# Fitting an antibody to a DUF2218 protein

How can a binder grip a surface where charged and aromatic side chains lie side by side? This largely helical site, on a DUF2218 domain-containing protein from Alphaproteobacteria, mixes lysine, arginine and histidine with phenylalanine. Covering the nonpolar rings is favorable, but polar groups buried alongside them need partners to replace water.

Target sequence: MAKTIAVVPTESGWKYVQQLCKHWAHKLEVDLGDQKGVVKFAEATAVMTSDAKALTVEIEASSADVLERMKAVVSSHLDRFAFREAPLPFEWKAA

Starting antibody Fv: VH: QITLKESGPTLVKPTQTLTLTCTFSGFSSSTGYYIDSWIRQPPGKALEWLASIFASGYKEYNPSLKSRLTVTKDTSKNQVVLTMTNMDPVDTATYYCARVVGFKFAYWGQGTLVTVSS VL: DIQMTQSPSSLSTSVGDRVTITCRASQDINNYLAWYQQKPGKAPKLLIYDASTLQSGVASRFSGSGSGTDFTFTISSLQPEDVATYFCQQSLDDEFTFGQGTKLEIK

Computed backbone of the complex, before any changes:
């Protein structure tokens, strides 16, 4: 298992979490709660939480190779929704 | 101001590989994050999305055509390239490149008609 | 994939008439829907995005409404230059899909 976390400064994090969860709800298992979204992929899970100042993205994957692919998938989609302020400053750290 | 131009052959034979290039001009720092896509339109028919490449380099392909498609980009030349293998007469269409900003195809090339026949 | 179905497939009406075109998605796409105009031999032109937001530079006689699965595109007063094919496009997912198009003509 490989795991990473990014804390992204944005005042629109909750908006992006909702958009991303809706985007995948027809294909993937998605759990959307208050200020939190969980998306389950075949070999990874993304957990996104937001508050007024930041969006926190945590990804856990079955391997380091899967983790690198999933960082690209998740960040690219969040950048799409956040197009007016993208690219978002994803500073991925080991967790 | 962004403009897009498709280039490549207008006639290919069945089984050949099609390579199309989209050249971008007038890029502005205010464009923001984008996705570059290829879309085709057979004569008199609906538009069909083929492939996309995100600003990050992430790629997506139409699942029904994925085995035949490759999309790449060369940022030094401001180009996006589509390769489609094993062409067939049913693939005759106008091929467009387009840029997605947010949730919309904001910019389109003029299109190039590709005819597949013996 | 998400299927987009337009109605009608063609429409012939008079200058000054109100035109209504509908688009139905096979599943809930929220408001992630855009409308395009395509004239013969030309690339599509974006008119409306997010179901109801008018693209900059587009005439105010064009409008859109709806959410979920049912969407409507309206031209309040048809002008001669509006002869074209109009189509919708969903952008909920990365596998963009387009409506079949509605060919609009003047009687």
């Amino acid at each position: 298992m490989a795991k990473t976390i990014a804390v992204v400064p944005t005042e629109s994090g909750w908006k992006y979490v909702q958009q991303l969860c809706k985007h995948w709800a027809h294909k993937l298992e998605v759990d959307l709660g208050d200020q939190k979204g969980v998306v389950k992929f075949a070999e990874a899970t993304a957990v996104m939480t937001s508050d007024a100042k930041a969006l926190t993205v945590e990804i856990e994957a079955s391997s380091a190779d899967v983790l690198e692919r999933m960082k690209a998938v998740v960040s690219s989609h969040l950048d799409r929704f956040a197009f007016r302020e993208a690219p978002l400053p994803f500073e991925w750290k080991a967790a | 101001q962004i403009t897009l131009k498709e280039s490549g052959p207008t006639l290919v034979k069945p089984t050949q590989t099609l390579t199309l290039t989209c050249t971008f001009s007038g890029f502005s720092s205010s464009t923001g994050y984008y996705i570059d896509s290829w879309i085709r339109q057979p004569p008199g028919k609906a538009l069909e999305w083929l492939a996309s490449i995100f600003a990050s380099g992430y790629k997506e392909y139409n699942p029904s055509l994925k085995s035949r498609l490759t999309v790449t980009k060369d940022t030094s030349k401001n180009q996006v390239v589509l390769t489609m293998t094993n062409m067939d007469p049913v693939d005759t269409a106008t091929y467009y490149c387009a840029r997605v900003v947010g949730f919309k195809f904001a910019y389109w090339g003029q299109g190039t008609l590709v005819t597949v026949s013996s | 994939d998400i299927q987009m179905t337009q109605s009608p497939s063609s429409l012939s009406t008079s200058v000054g008439d109100r035109v209504t075109i509908t688009c139905r998605a096979s599943q809930d796409i929220n408001n992630y829907l855009a409308w395009y105009q395509q004239k013969p031999g030309k690339a599509p032109k974006l008119l409306i995005y997010d179901a109801s937001t008018l693209q900059s530079g587009v005439a105010s006689r064009f409008s859109g409404s709806g959410s979920g699965t049912d969407f409507t595109f309206t031209i309040s007063s048809l002008q001669p230059e509006d002869v074209a094919t109009y189509f919708c496009q969903q952008s909920l997912d990365d596998e963009f899909t387009f409506g079949q198009g509605t060919k609009l003509e003047i009687k």

All structures and binding outcomes here are computed, not measured. Numbering runs sequentially along each chain. Binder residues are marked heavy or light, and all others belong to the target. The parent is the best design so far.

## Trial 1

Q: How does heavy Tyr58Phe + light Tyr32Asp + light Ser91Asp bind compared with the starting design?

A: It is predicted to bind far more weakly. In the parent, heavy Tyr58 rests against Val73, Ser76 and His77, and light Ser91 makes a backbone hydrogen bond with Arg80. Burying new carboxylates may be costly, but without a reliable structure the cause stays open.

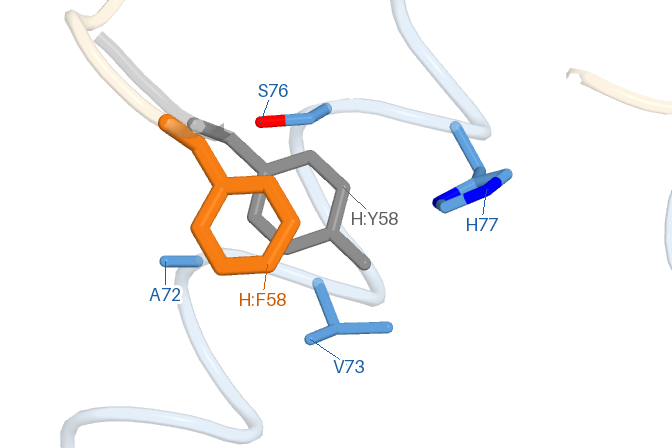
Heavy Tyr58Phe overlaid on the parent near Val73, Ser76 and His77, with the old side chain gray, the new orange and target residues blue. Throughout, dashed lines are the polar contacts of just the one model drawn; the discussion ignores those that don't recur across predictions.

## Trial 2

Q: Say we make heavy Gly102Asp + heavy Phe103Ile + light Phe96Gln. Gain, loss or no real change?

A: A large predicted loss. Both phenylalanines lie against Arg80 in the parent, and heavy Phe103 also meets Phe81. Removing their rings may loosen that packing, though the variant cannot be placed reliably.

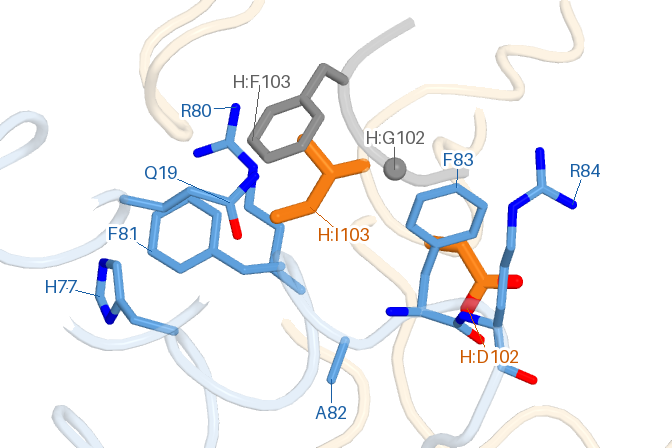
Heavy Gly102Asp + heavy Phe103Ile overlaid near Arg80, Phe81 and Phe83.

## Trial 3

Q: Is heavy Tyr33Ala + light Asp28Pro + light Asp94Asn an improvement on the parent?

A: No, it is modelled as a long step backward. Heavy Tyr33 spans Asp79, Arg80, Phe83 and Ala86, while light Asp28 and light Asp94 form salt bridges with Lys22 and Arg80 respectively. The new pose is uncertain, but losing the ring and both charges plausibly hurts.

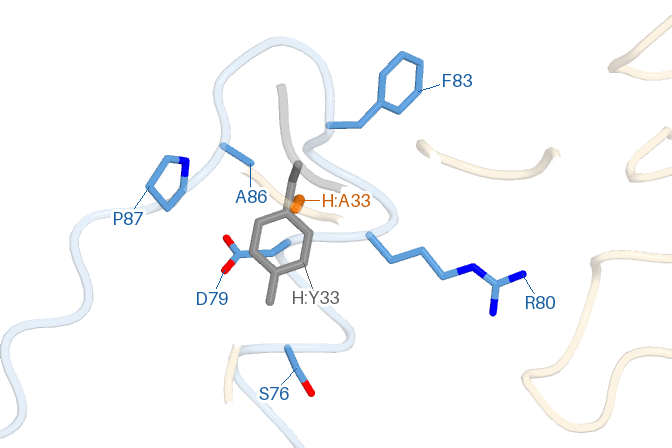
Heavy Tyr33Ala beside Asp79, Arg80, Phe83 and Ala86.

## Trial 4

Q: Is heavy Val101Phe + heavy Phe103Thr + light Asp93Leu a better binder than the parent?

A: No, it is predicted to be poorer. Heavy Val101 originally touches Phe83, and light Asp93 hydrogen-bonds to His26. Leucine's side chain cannot make that bond, and threonine offers Phe81 less surface, although no dependable structure confirms either explanation.

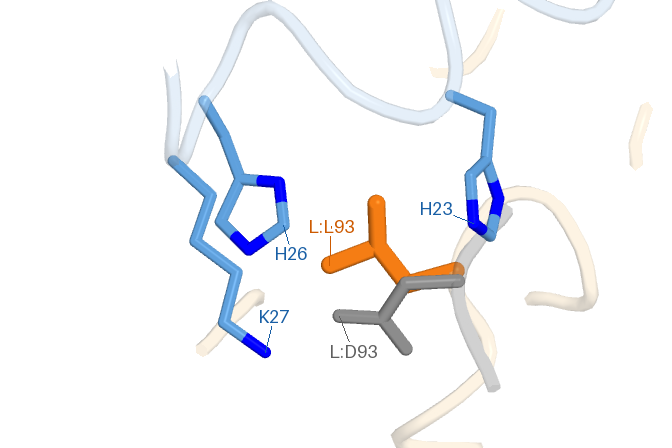
Light Asp93Leu near His23, His26 and Lys27.

## Trial 5

Q: How does heavy Phe54Tyr + heavy Phe103His compare with the parent?

A: It is predicted to bind far more tightly and becomes the parent. Heavy Tyr54 keeps the Ser76 contact and adds packing and a hydrogen bond with Arg80. Heavy His103 retains Phe81 but trades Arg80 for Phe83, which heavy Val101 releases. Light Asp28 now presses against Lys22, light Tyr32 meets Phe81, and light Asp93 gains a backbone hydrogen bond with Arg80. Satisfying the arginine more fully may explain the gain, but neither mutation is tested alone.

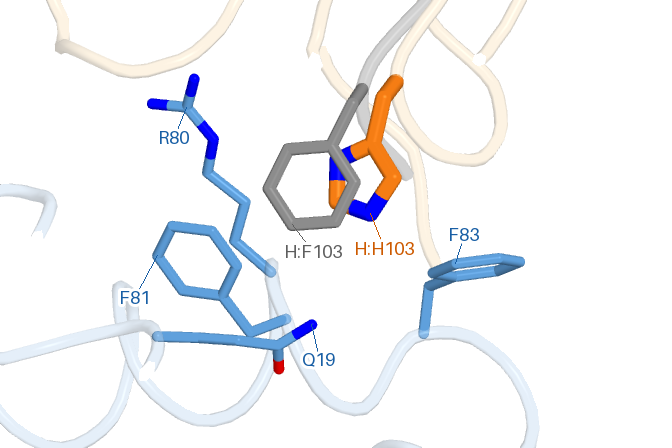
Heavy Phe103His beside Arg80, Phe81 and Phe83.

## Trial 6

Q: Suppose we introduce heavy Ser56Tyr + light Leu92Asn + light Asp94Gly. Gain, loss or neither?

A: A large computed loss, with no trustworthy pose. In the parent, heavy Ser56 hydrogen-bonds to Ser76, light Leu92 leans on Lys22 and His23, and light Asp94 bonds with His23, His77 and Arg80. Glycine cannot replace that carboxylate, and tyrosine may crowd Ser76.

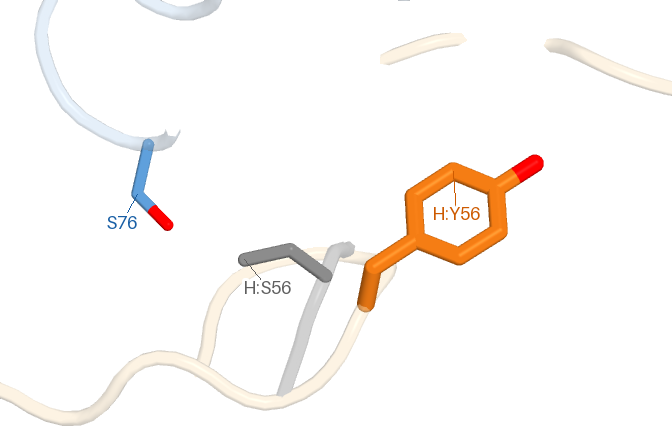
Heavy Ser56Tyr overlaid beside Ser76.

## Trial 7

Q: Does heavy Tyr58His + light Ser52Thr + light Glu95Ala improve on the parent?

A: Yes, it is a predicted improvement and carries forward. Heavy His58 keeps Ser76 and His77 but leaves Val73, while light residue 52 makes no lasting contact in either form. The salt bridge from light Glu95 to Lys27 disappears, yet light Asp93 and light Asp94 both take up that lysine, which may make the glutamate dispensable.

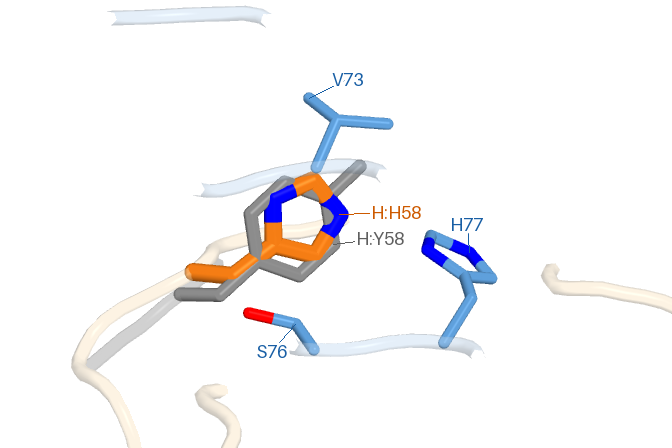
Heavy Tyr58His near Val73, Ser76 and His77.

## Trial 8

Q: Does heavy Tyr54Glu + light Asp28Phe + light Asp93Asn make a better binder?

A: No, a far poorer one is predicted. The mutations remove the tyrosine bonded to Arg80 and acids paired with Lys22 and Lys27. Glutamate could pair with arginine in principle, but apparently does not compensate. The variant's geometry is unresolved.

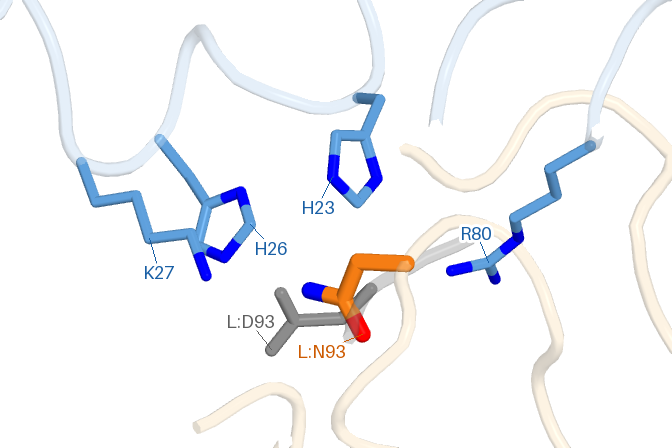
Light Asp93Asn overlaid near His26, Lys27 and Arg80.

## Trial 9

Q: How does heavy Ile35Leu + light Ser91Met + light Phe96Trp bind relative to the parent?

A: Far more weakly, by prediction. All three original residues engage Arg80. Light Trp96 still does, but heavy Leu35 and light Met91 only graze it. Heavy Tyr54 also loses Arg80, and heavy His58 loses His77. The added bulk probably distorts the fit around the arginine.

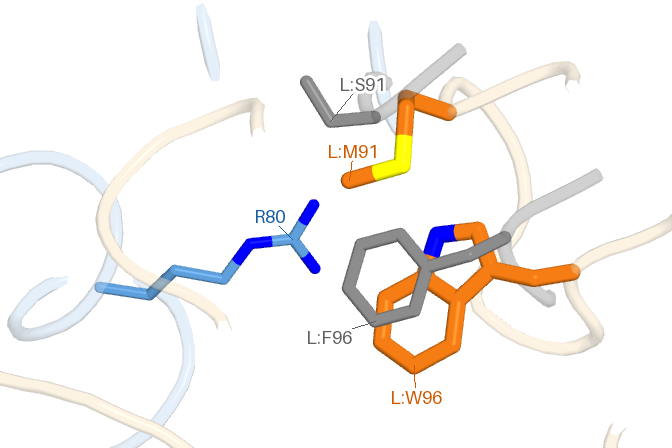
Light Ser91Met + light Phe96Trp around Arg80.

## Trial 10

Q: Say we build heavy His58Tyr + heavy Glu60Ser + light Phe96Asp. Gain, loss or little change?

A: A large modelled loss, and the placement is doubtful. Heavy residue 58, beside Ser76 and His77, regains a tyrosine that earlier parents accommodate, and heavy Glu60 only brushes His77. Suspicion therefore falls on light Phe96Asp: an opposite charge may not replace a ring against Arg80.

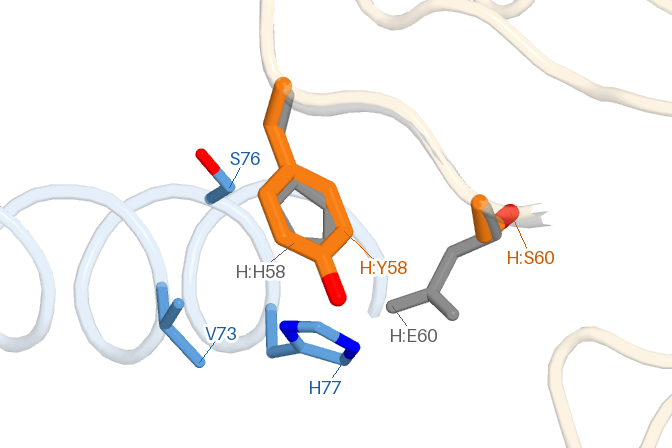
Heavy His58Tyr + heavy Glu60Ser overlaid near Val73, Ser76 and His77.

## Trial 11

Q: Is heavy Tyr33Phe + heavy His103Met + light Gln27His an improvement?

A: Yes, predicted binding improves, making this the parent. Heavy Phe33 keeps Asp79, Arg80 and Phe83 but drops Ala86. Heavy Met103 preserves packing with Phe81 and Phe83, as light His27 does with His26, while heavy Ile35 loses Arg80. Nonpolar methionine should suit the phenylalanines, but these contacts do not explain the gain.

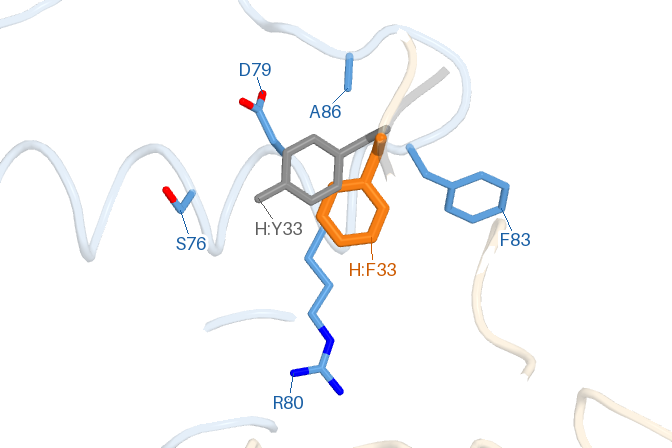
Heavy Tyr33Phe beside Asp79, Arg80, Phe83 and Ala86.

## Trial 12

Q: Is heavy Glu60Thr + light Tyr32Arg + light Phe96Ile a better binder than the parent?

A: No, it is computed to be far poorer. Light Tyr32 hydrogen-bonds to Gln19 and lies against Phe81. Arginine there brings positive charge toward an already basic site, while isoleucine removes a ring from beside Arg80. Either could hurt, but no settled pose emerges.

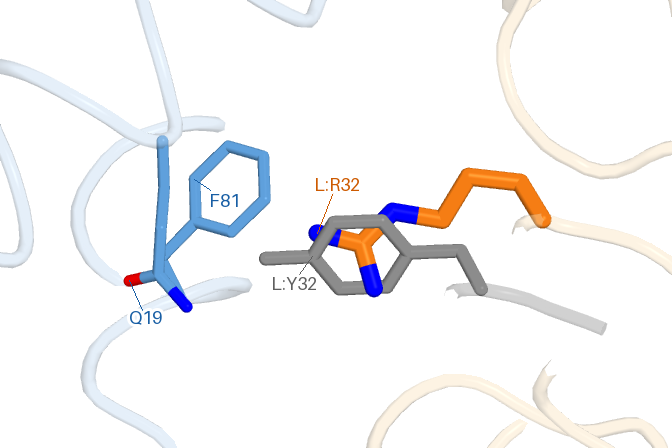
Light Tyr32Arg near Gln19 and Phe81.

## Trial 13

Q: How does heavy Phe33Val + light Ser91Lys + light Leu92Phe compare in binding?

A: It is expected to bind far more weakly. Heavy Val33 exchanges Arg80 and Phe83 for Ala86 and Pro87. Both light mutations preserve their backbone hydrogen bonds, and light Phe92 reaches Phe81 as heavy Met103 loses it. Much contact survives, so the cost may come from the missing heavy-chain ring or from placing lysine beside Arg80.

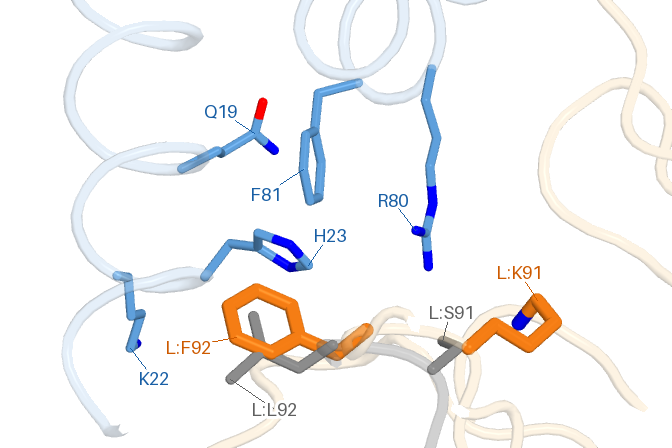
Light Ser91Lys + light Leu92Phe near Lys22, His23, Arg80 and Phe81.

## Trial 14

Q: Suppose we make heavy Phe33Tyr + heavy Ala55Gln + heavy Met103His. Gain, loss or neither?

A: A predicted gain, and all three carry forward. Heavy Tyr33 recovers Ala86 and adds a backbone-to-backbone hydrogen bond with Phe83, while heavy Ile35 returns to Arg80. Heavy His103 keeps Phe81 but leaves Phe83. Heavy residue 55 has no persistent target contact before or after, so any contribution is probably indirect.

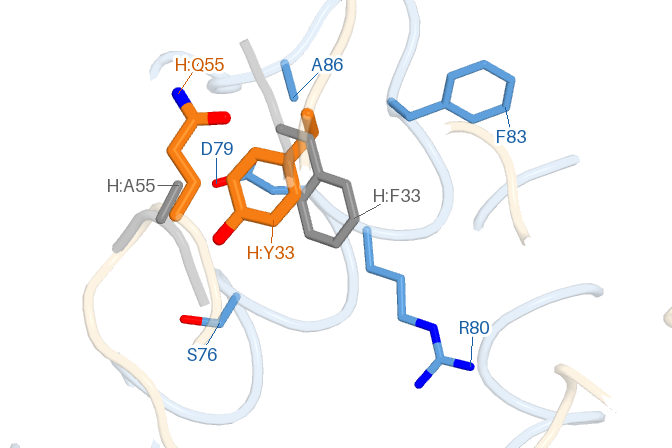
Heavy Phe33Tyr + heavy Ala55Gln with Asp79, Arg80, Phe83 and Ala86.

## Trial 15

Q: Does heavy Tyr54Leu + light Leu92Arg + light Asp93Pro improve on the parent?

A: No, a major setback is predicted, with no credible pose. Leucine lacks tyrosine's hydroxyl for Arg80, and arginine may repel Lys22. Proline removes an acid that serves His26 and Lys27, and could bend a loop whose backbone helps hold the target.

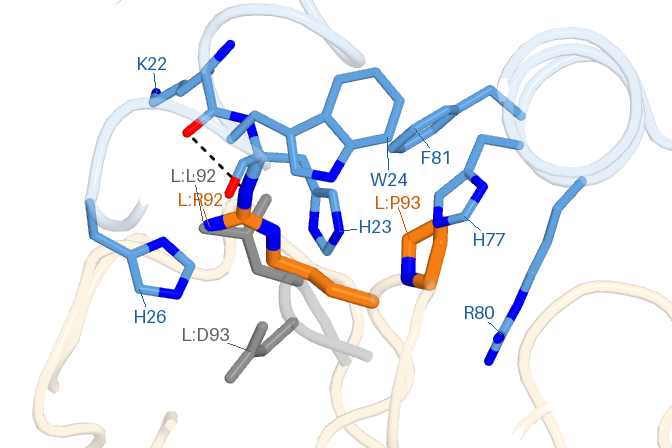
Light Leu92Arg + light Asp93Pro near Lys22, His23, His26 and Arg80.

## Trial 16

Q: Does heavy His58Tyr + heavy His103Phe + light Leu92Asp give a better binder?

A: No, it is modelled as far poorer. Heavy Tyr58 adds Ala72 and Val73, and heavy Phe103 reaches Arg80, but heavy Tyr54 loses its hold on that arginine. Light Asp92 gives up leucine's packing against Lys22 and His23 and its backbone bond with Arg80. The lost interactions seem to outweigh the new ones.

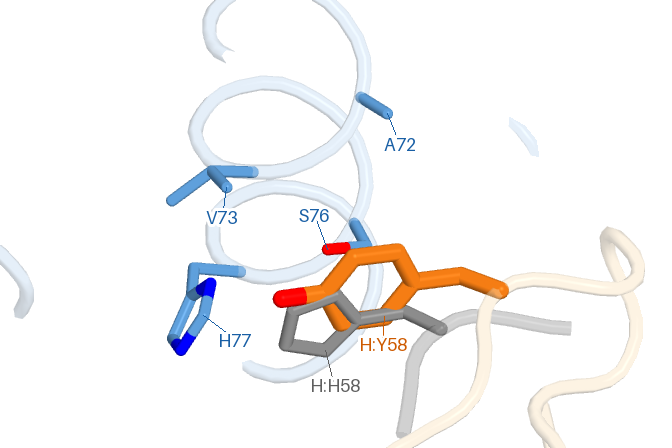
Heavy His58Tyr beside Ala72, Val73, Ser76 and His77.

## Trial 17

Q: How does light Tyr32Lys + light Asp94Tyr + light Phe96Trp bind compared with the parent?

A: It is predicted to bind far more weakly. Light Asp94 links His23, His77, Lys27 and Arg80, a network neutral tyrosine is unlikely to sustain. Lysine replaces a ring against Phe81, and tryptophan may crowd Arg80. An uncertain structure leaves these reasons tentative.

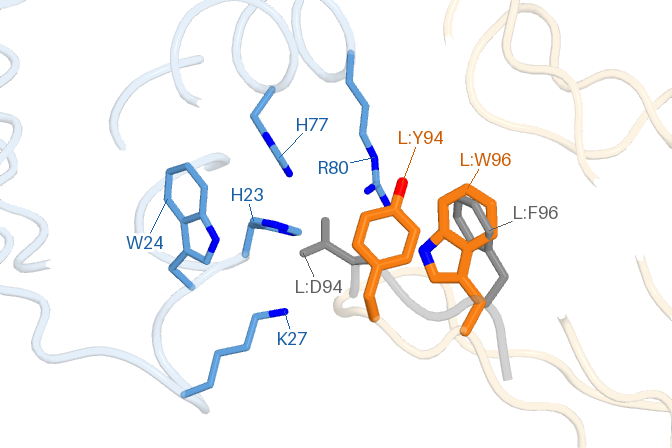
Light Asp94Tyr + light Phe96Trp overlaid near His23, Lys27, His77 and Arg80.

## What the target wants

The best design comes from trial 14 and is predicted to bind far better than the start. It carries heavy Phe54Tyr + heavy Ala55Gln + heavy Tyr58His + heavy Phe103His + light Gln27His + light Ser52Thr + light Glu95Ala.

Its sequence: VH: QITLKESGPTLVKPTQTLTLTCTFSGFSSSTGYYIDSWIRQPPGKALEWLASIYQSGHKEYNPSLKSRLTVTKDTSKNQVVLTMTNMDPVDTATYYCARVVGHKFAYWGQGTLVTVSS VL: DIQMTQSPSSLSTSVGDRVTITCRASHDINNYLAWYQQKPGKAPKLLIYDATTLQSGVASRFSGSGSGTDFTFTISSLQPEDVATYFCQQSLDDAFTFGQGTKLEIK

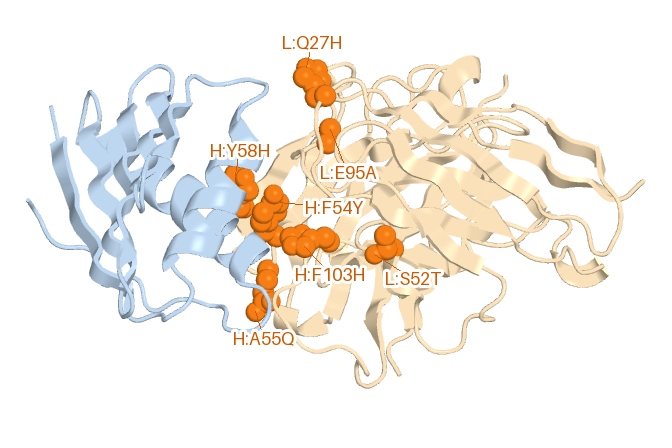
The final complex, with the target pale blue, the binder pale orange and side chains changed from the start as orange spheres.

The predictions favor surrounding Arg80 with packing from heavy Tyr33, heavy Ile35 and light Phe96, a hydrogen bond from heavy Tyr54, and a salt bridge from light Asp94. Light residues 91 to 93 add backbone hydrogen bonds. Acids at light 28, 93 and 94 answer Lys22 and Lys27, with nonpolar light Leu92 against Lys22 and His23. Light Tyr32 and heavy His103 cover Phe81, while small, polar heavy Ser56 and compact heavy His58 suit the surface around Ser76.

Because mutations come in groups, individual preferences remain inferences. The predictions disfavor removing those acids, adding positive charge at light 32, 91 or 92, stripping the ring from heavy 33, and replacing light Ser91 or light Phe96 in the close quarters around Arg80.